The target is a DUF6894 domain-containing protein from Bradyrhizobium.

Target sequence: MPRFYFDYHDCNEVIIDDVGYDLSDRLAVRRLALESLGQAILDGASRNVLGQLAIEVRDAAGPVLRVSATIEMEEPRR

Starting nanobody, numbered sequentially along its chain: EVQLVESGGGLVQPGGSLRLSCAASGFLFHVYGMSWVRQAPGKGLEWIGRISNNGRTNYNPSLKSLVTISRDNSKNTLYLQMNSLRAEDTATYYCARDAYPGGGGYSGGLDGLAYWGQGTTVTVSS

Predicted complex (target, then binder):
Amino acid sequence: MPRFYFDYHDCNEVIIDDVGYDLSDRLAVRRLALESLGQAILDGASRNVLGQLAIEVRDAAGPVLRVSATIEMEEPRR
Amino acid sequence: EVQLVESGGGLVQPGGSLRLSCAASGFLFHVYGMSWVRQAPGKGLEWIGRISNNGRTNYNPSLKSLVTISRDNSKNTLYLQMNSLRAEDTATYYCARDAYPGGGGYSGGLDGLAYWGQGTTVTVSS
Repeated sequence: MPRFYFDYHDCNEVIIDDVGYDLSDRLAVRRLALESLGQAILDGASRNVLGQLAIEVRDAAGPVLRVSATIEMEEPRR
Repeated sequence: EVQLVESGGGLVQPGGSLRLSCAASGFLFHVYGMSWVRQAPGKGLEWIGRISNNGRTNYNPSLKSLVTISRDNSKNTLYLQMNSLRAEDTATYYCARDAYPGGGGYSGGLDGLAYWGQGTTVTVSS
């Protein structure tokens, strides 16, 4: 089973995956990356985390996929 | 969806040892710190200890000599090793995940824990 490494980035943390996840195909990789990004957004909501969050996926040959979100808060004038 | 499933509980003799497991899914296990918490019958929650995303441990001082927390990120599994068990260690044991990514979620206790398993019951009896 292929092994993929999921590095996590936000404005406060960079967490490198040096172990990896055995996943059967690229749809599984995409799903885990996107779901993990979504979870990180939810986790940050109570702390007003803003800016970019990203999951960078690598395999033995190098970069495979990057998913990211940028959270901006703007309060329009009345 | 975040899921935490504890296992390994059961009946054990006083003086015995037991290793509990917590299988994690639905999130990047290596990103979060993890904790073990227990609840004796009719009592409140007691935090046992925490292991950070990079493996550093911090324990409830009253339990430090009795327990060891470890994790295997290749298996998405958290472990609790308990030794020299006594009747007062009878409880339901829960694993729980930090609310936030990384080491910034440190807390000595129950604060900062967001997701919990269903628990596994340990009974210490002769």

All structures here are computed, and each substitution's effect is judged from a predicted interface rather than measured.

## Step 1: Positions 28, 29, 97 and 100

Changing the binder's leucine 28 to phenylalanine, phenylalanine 29 to glutamate, arginine 97 to asparagine and tyrosine 100 to aspartate is predicted to impair binding severely. In the starting design, Leu28 sits among the target's Phe6, Tyr21, Leu32, Ser36 and Ile55, and the Phe29 backbone hydrogen-bonds to target Tyr21. Arg97 forms a salt bridge with target Asp43, while Tyr100 lies against the target's Asp43 and Arg47 and hydrogen-bonds to its Ser46.

The variant cannot be placed reliably, so its contacts are unknown. Removing a positive charge and adding a negative one near target Asp43 may contribute. The starting sequence remains the working design.

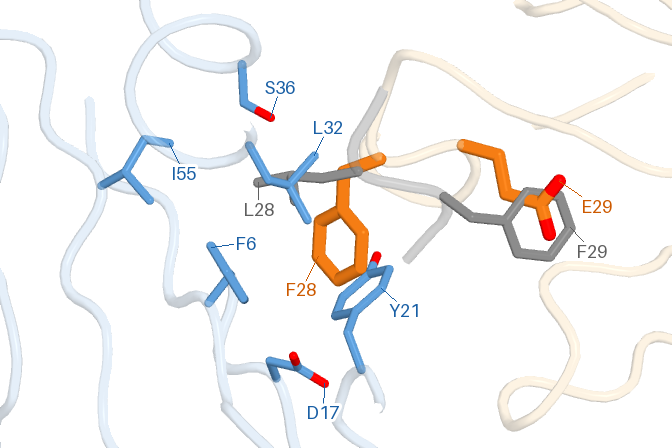
Leucine 28 to phenylalanine and phenylalanine 29 to glutamate, overlaid on the earlier pose, with old side chains gray, new ones orange and target residues, including Phe6, Tyr21 and Leu32, blue. Only one of the repeated predictions is pictured each time, with dashes for its possible hydrogen bonds; the discussion ignores those that don't recur across predictions.

## Step 2: Positions 100 and 101

In CDR3, tyrosine 100 to isoleucine with proline 101 to tyrosine is strongly favored by the calculation. Ile100 gives up the tyrosine's contacts with target Ser46 and Arg47 and settles against the target's Tyr8, Ala40 and Asp43, with a backbone hydrogen bond to the last. Where Pro101 touched target Tyr8, Tyr101 reaches the target's Glu13 and hydrogen-bonds to its Asp10. Binder Arg97 trades its salt bridge for a hydrogen bond to target Gln39.

A branched aliphatic side chain plausibly suits the nonpolar surfaces of target Tyr8 and Ala40, though this step cannot divide the credit. Both substitutions enter the working design.

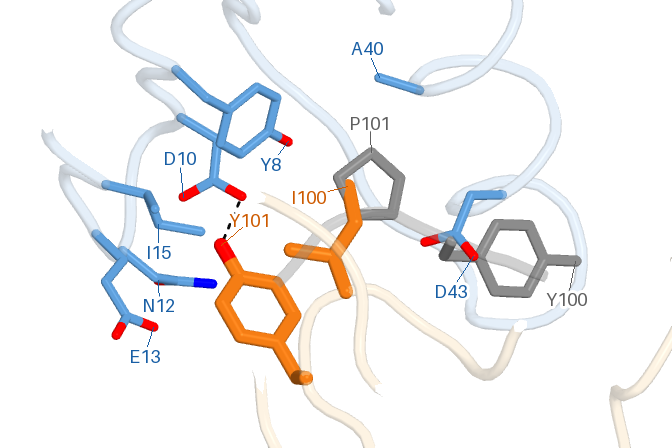
Tyrosine 100 to isoleucine and proline 101 to tyrosine near target Tyr8, Asp10, Glu13 and Ala40, with the old binder overlaid on the new pose.

## Step 3: Position 53

Asparagine 53 to valine, in CDR2, is predicted to improve binding. Both side chains only graze target Ile15, and binder Tyr101 loses its contacts with target Asp10. Valine may be a better neighbor for a hydrophobic isoleucine than a polar amide is, but the contacts do not clearly explain the gain. Val53 is carried forward.

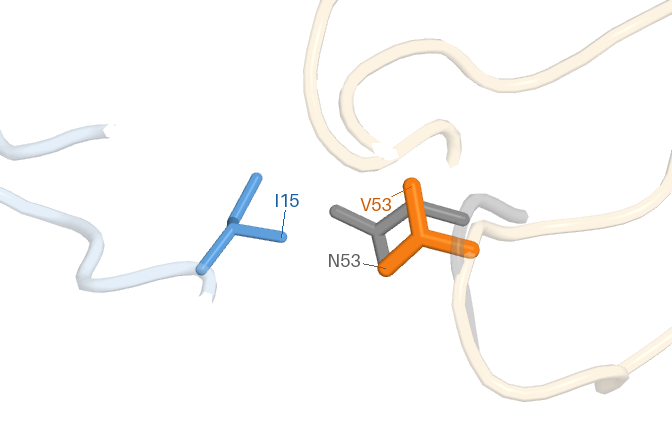
Asparagine 53 to valine beside target Ile15.

## Step 4: Positions 32, 99, 100 and 101

With tyrosine 32 to phenylalanine, alanine 99 to serine, isoleucine 100 to tyrosine and tyrosine 101 to proline, predicted affinity is much lower. Tyr32 rested against target Asp43 and Ala99 against target Arg47, whereas their replacements make only glancing contacts. Tyr100 returns to the target's Asp43 and Arg47, without the backbone hydrogen bond, and Pro101 meets target Tyr8 and Ala40 instead of Glu13. Undoing step 2 probably explains much of the loss, even though binder Arg97 regains its salt bridge. Nothing is kept.

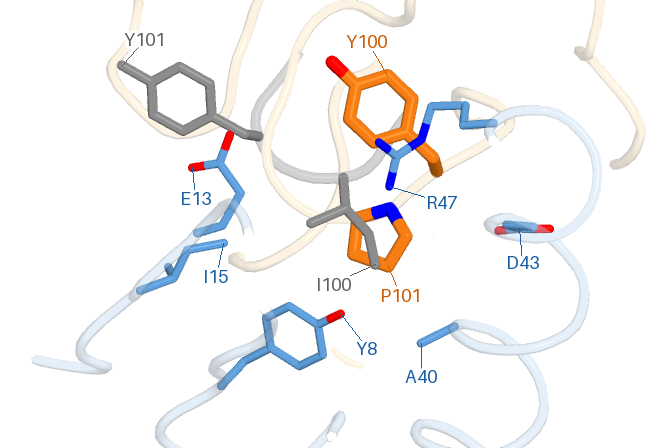
Isoleucine 100 to tyrosine and tyrosine 101 to proline, with target Tyr8, Ala40, Asp43 and Arg47.

## Step 5: Position 103

Glycine 103 to isoleucine is strongly disfavored by the calculation. Neither residue makes a lasting contact with the target, but elsewhere the backbone of binder Gly26 loses its hydrogen bond to target Gln39, and binder Tyr32 leaves target Asp43. Replacing a flexible glycine may reshape CDR3, although the contacts do not establish a cause. Gly103 stays.

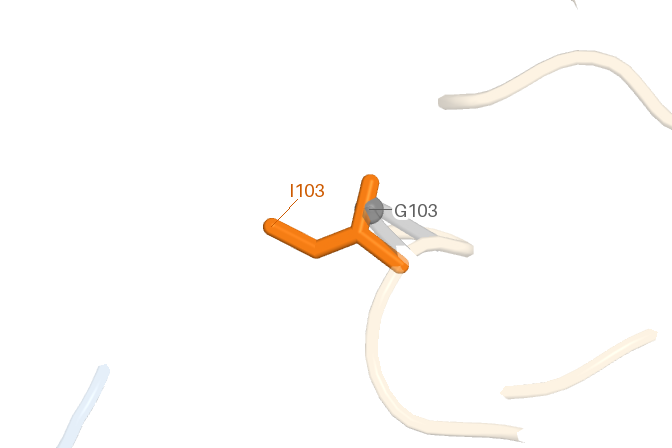
Glycine 103 to isoleucine, with no target residue close enough to show.

## Step 6: Position 29

On its own, phenylalanine 29 to glutamate is predicted to impair binding greatly. Phe29 hydrogen-bonds to target Tyr21 through its backbone, which glutamate could also do in principle, yet no reliable complex emerges. The ring may support the shape of CDR1, or a negative charge may be unwelcome near target Asp17. The working design is unchanged.

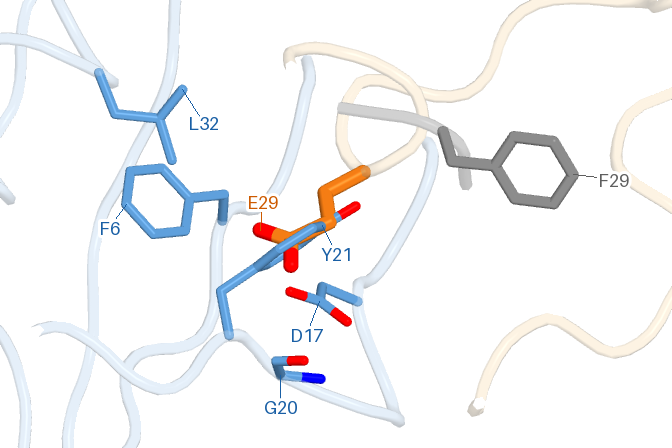
Phenylalanine 29 to glutamate, overlaid on the earlier pose near target Phe6, Asp17 and Tyr21.

## Step 7: Position 100

Changing isoleucine 100 to arginine makes predicted affinity far lower. Arginine might seem a natural partner for target Asp43, but it finds no stable contact. The fit against target Tyr8 and Ala40 disappears along with the backbone hydrogen bond to Asp43, suggesting that this spot suits a long, charged side chain poorly. Ile100 is retained.

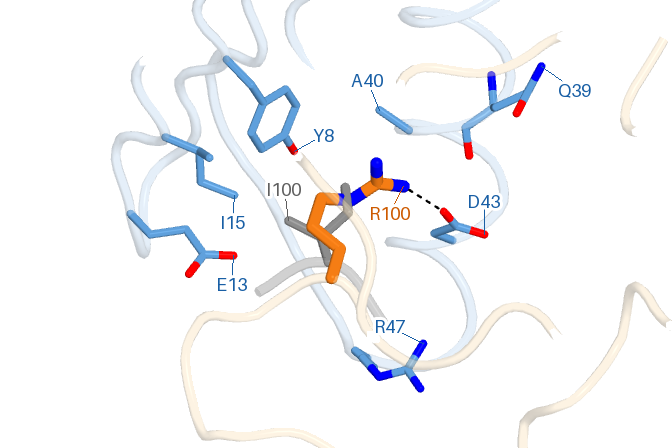
Isoleucine 100 to arginine, with target Tyr8, Ala40 and Asp43.

## Step 8: Positions 99 and 100

Alanine 99 to serine with isoleucine 100 to tyrosine is disfavored by the calculation. Ser99 loses alanine's contact with target Arg47. Tyr100 keeps isoleucine's partners, adds target Gln39 and hydrogen-bonds to target Ser36, but the binder's Val31 and Tyr32 part from target Tyr8 and Asp43, respectively. The larger ring may gain its contacts at the expense of CDR1. Neither substitution is kept.

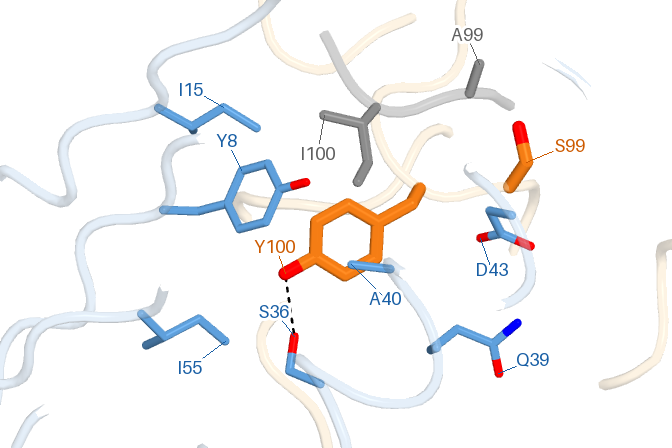
Alanine 99 to serine and isoleucine 100 to tyrosine, with target Tyr8, Ser36, Gln39 and Asp43.

## Step 9: Position 26

Glycine 26 to serine, in CDR1, leaves predicted affinity about the same. The backbone hydrogen bond to target Gln39 fades to a slight touch, while the backbone of binder His30 gains one to target Tyr21. Either these changes balance or the lost bond matters little. The working design keeps Gly26.

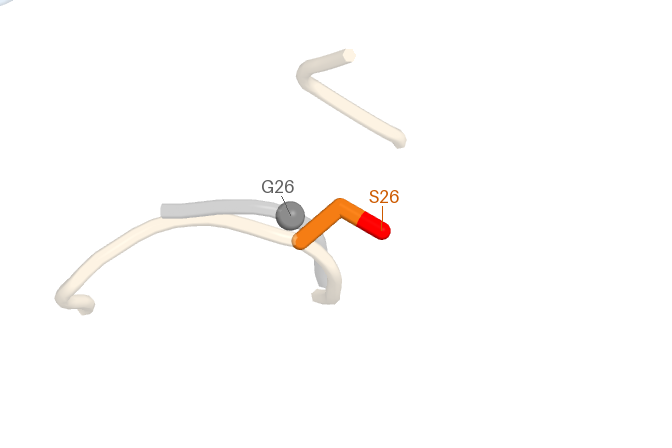
Glycine 26 to serine, with no target residue near enough to be drawn.

## Step 10: Position 97

Arginine 97 to glutamine, at the base of CDR3, is predicted to impair binding sharply. Arg97 hydrogen-bonds to target Gln39, and the variant has no dependable placement on the target. Glutamine can also donate hydrogen bonds, so arginine's reach, charge or support of the loop may be what matters. Arg97 stays.

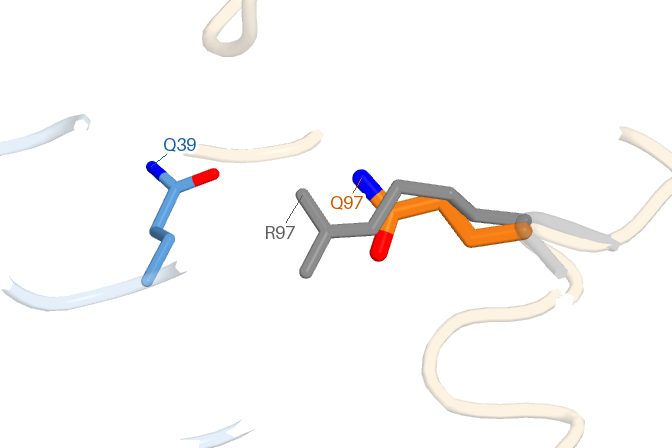
Arginine 97 to glutamine, overlaid on the earlier pose beside target Gln39.

## Step 11: Position 100

Made alone, isoleucine 100 to tyrosine is strongly disfavored by the calculation. The ring still meets the target's Tyr8, Ala40 and Asp43, but the backbone hydrogen bond to Asp43 is gone, and binder Val31 again loses target Tyr8. This isolates a preference for isoleucine, perhaps because it fits without displacing its neighbors, and suggests that Ser99 softens the penalty in step 8. Ile100 remains.

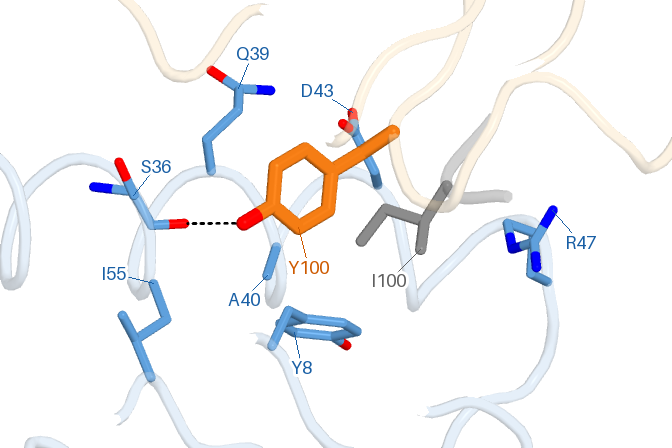
Isoleucine 100 to tyrosine among target Tyr8, Ala40 and Asp43.

## Step 12: Position 28

Leucine 28 to proline gives a much lower predicted affinity. Leu28 nestles into a largely hydrophobic patch formed by the target's Phe6, Tyr21, Leu32 and Ser36, while the variant's bound position is uncertain. Proline is shorter and constrains the backbone, so it could both underfill the patch and distort CDR1. Leu28 is kept.

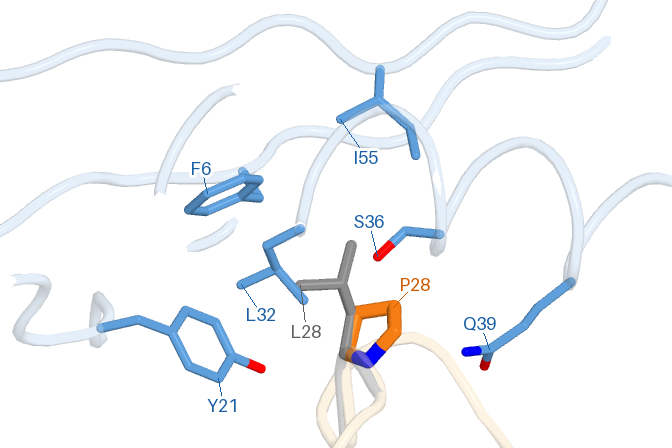
Leucine 28 to proline, overlaid on the earlier pose against target Phe6, Tyr21, Leu32 and Ser36.

## Step 13: Positions 27, 99, 101 and 115

Together, phenylalanine 27 to serine, alanine 99 to histidine, tyrosine 101 to alanine and tyrosine 115 to tryptophan are predicted to impair binding severely. Beforehand, Ala99 contacts target Arg47 and Tyr101 contacts target Glu13, while the binder's Phe27 and Tyr115 have little or no contact. The variant yields no trustworthy complex, so lost contacts cannot be distinguished from disturbed loops. All four are dropped.

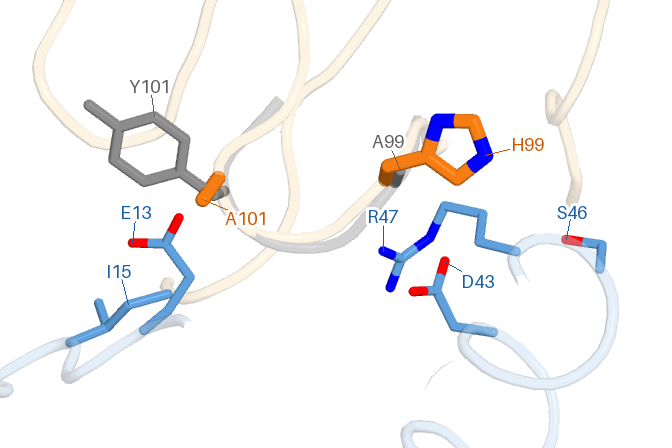
Alanine 99 to histidine and tyrosine 101 to alanine, overlaid on the earlier pose near target Glu13, Asp43 and Arg47.

## Step 14: Positions 99 and 103

Alanine 99 to threonine with glycine 103 to isoleucine is roughly neutral in the calculation. Thr99 leans on target Asp43 instead of Arg47, Ile103 brushes target Glu13, and binder Tyr32 gains a hydrogen bond to target Ser36. Since Ile103 alone is strongly disfavored, threonine appears to offset its cost, a reminder that effects within a loop can depend on one another. The pair is not adopted.

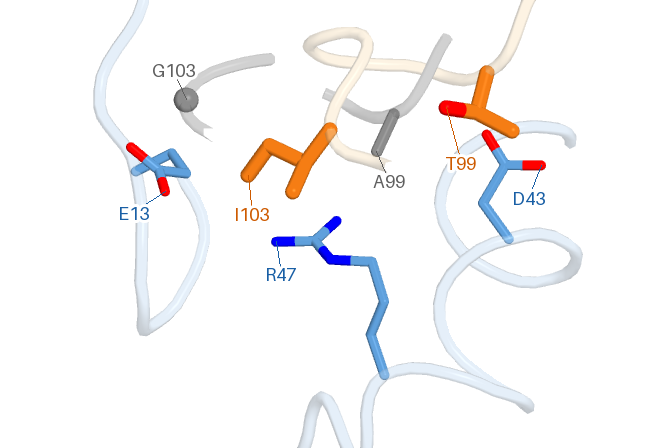
Alanine 99 to threonine and glycine 103 to isoleucine, with target Glu13, Asp43 and Arg47.

## Step 15: Positions 31, 32, 99 and 105

With valine 31 to leucine, tyrosine 32 to phenylalanine, alanine 99 to threonine and glycine 105 to glutamate, predicted affinity is higher. The longer Leu31 keeps valine's contact with target Tyr8 and also reaches target Ile15. Phe32, lacking the hydroxyl, lies against target Gln39 instead of Asp43, and position 99 shifts from target Arg47 to Asp43. Position 105 has no persistent contact before or after.

Broader hydrophobic coverage is a plausible reason for the gain, but no substitution can be credited individually. All four join the working design.

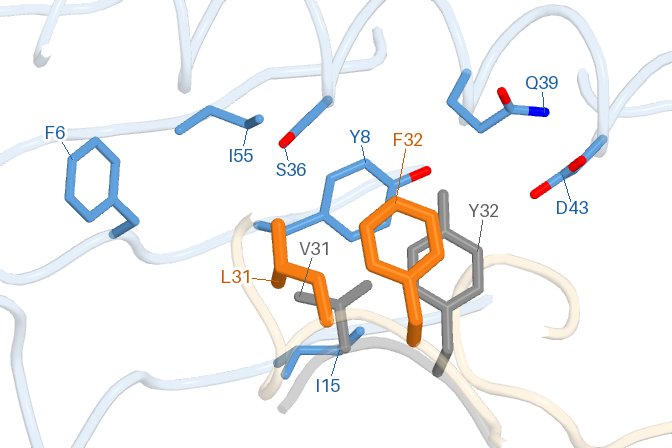
Valine 31 to leucine and tyrosine 32 to phenylalanine, with target Tyr8, Ile15, Gln39 and Asp43.

## Step 16: Position 101

Tyrosine 101 to phenylalanine is predicted to leave binding essentially unchanged. The ring keeps the target's Glu13 and Ile15 and adds its Tyr8 and Arg47. Meanwhile, the binder's Leu31 and Ile100 lose target Tyr8, and its Val53 loses target Ile15. The contacts seem merely redistributed, and the hydroxyl looks dispensable. Tyr101 stays.

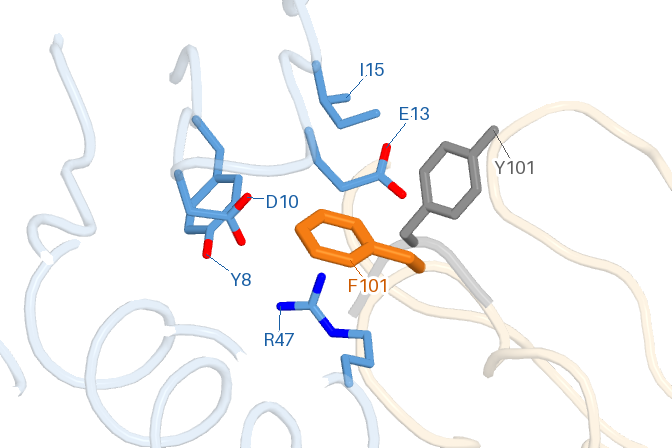
Tyrosine 101 to phenylalanine, with target Tyr8, Glu13, Ile15 and Arg47.

## Step 17: Positions 30 and 100

Histidine 30 to asparagine with isoleucine 100 to methionine is heavily disfavored by the calculation. His30 fits against the target's Phe6, Asp17 and Tyr21, hydrogen-bonding to Tyr21 and to the Phe6 backbone. Asn30 hydrogen-bonds to target Asp17 and Tyr21 but loses Phe6 entirely. Met100 preserves isoleucine's contacts, which points toward the missing histidine ring as the cause, though methionine may share the responsibility. Neither is kept.

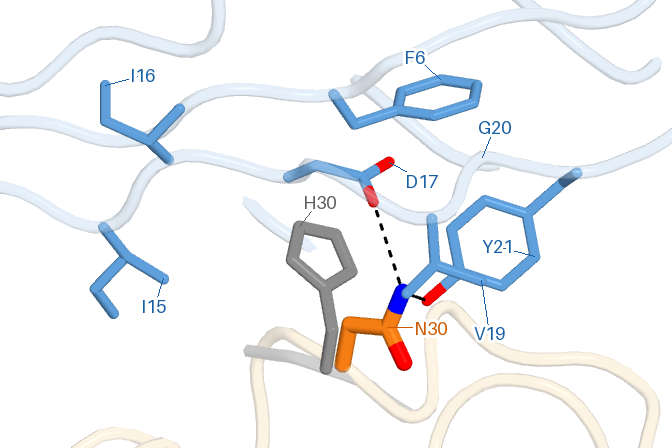
Histidine 30 to asparagine, with target Phe6, Asp17 and Tyr21.

## What the target wants from a binder

The best design overall is the working design from step 15, with a predicted affinity far higher than at the start and a confidently modelled interface. Its new residues are Leu31, Phe32, Val53, Thr99, Ile100, Tyr101 and Glu105.

Final sequence: EVQLVESGGGLVQPGGSLRLSCAASGFLFHLFGMSWVRQAPGKGLEWIGRISVNGRTNYNPSLKSLVTISRDNSKNTLYLQMNSLRAEDTATYYCARDTIYGGGEYSGGLDGLAYWGQGTTVTVSS

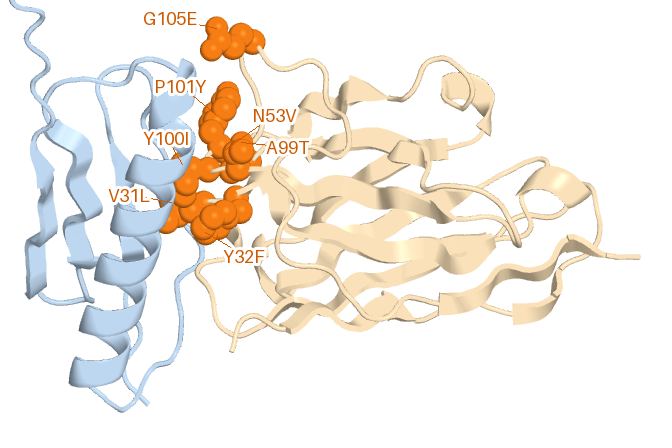
The whole final complex, with the target pale blue, the binder pale orange and side chains that differ from the start as orange spheres.

The predictions favor an interface carried by CDR1 and CDR3. In CDR1, they favor leucine at 28 for the target's Phe6, Tyr21 and Leu32, phenylalanine at 29, and probably histidine at 30, which combines a flat ring with hydrogen bonds. Nonpolar side chains suit the area around target Ile15, with valine at 53 favored alone and leucine at 31 as part of a group that includes Phe32 and Thr99.

In CDR3, they favor arginine at 97 to reach target Gln39, and isoleucine at 100 to lie against target Tyr8 and Ala40 while its backbone bonds to target Asp43. At 101, either tyrosine or phenylalanine can cover target Glu13 and Ile15.

The calculations argue against proline at 28, glutamate at 29, glutamine at 97, tyrosine or arginine at 100, and isoleucine at 103 without Thr99. Overall, they favor well-fitted hydrophobic side chains that leave neighboring contacts intact over added bulk or a charge that merely looks complementary.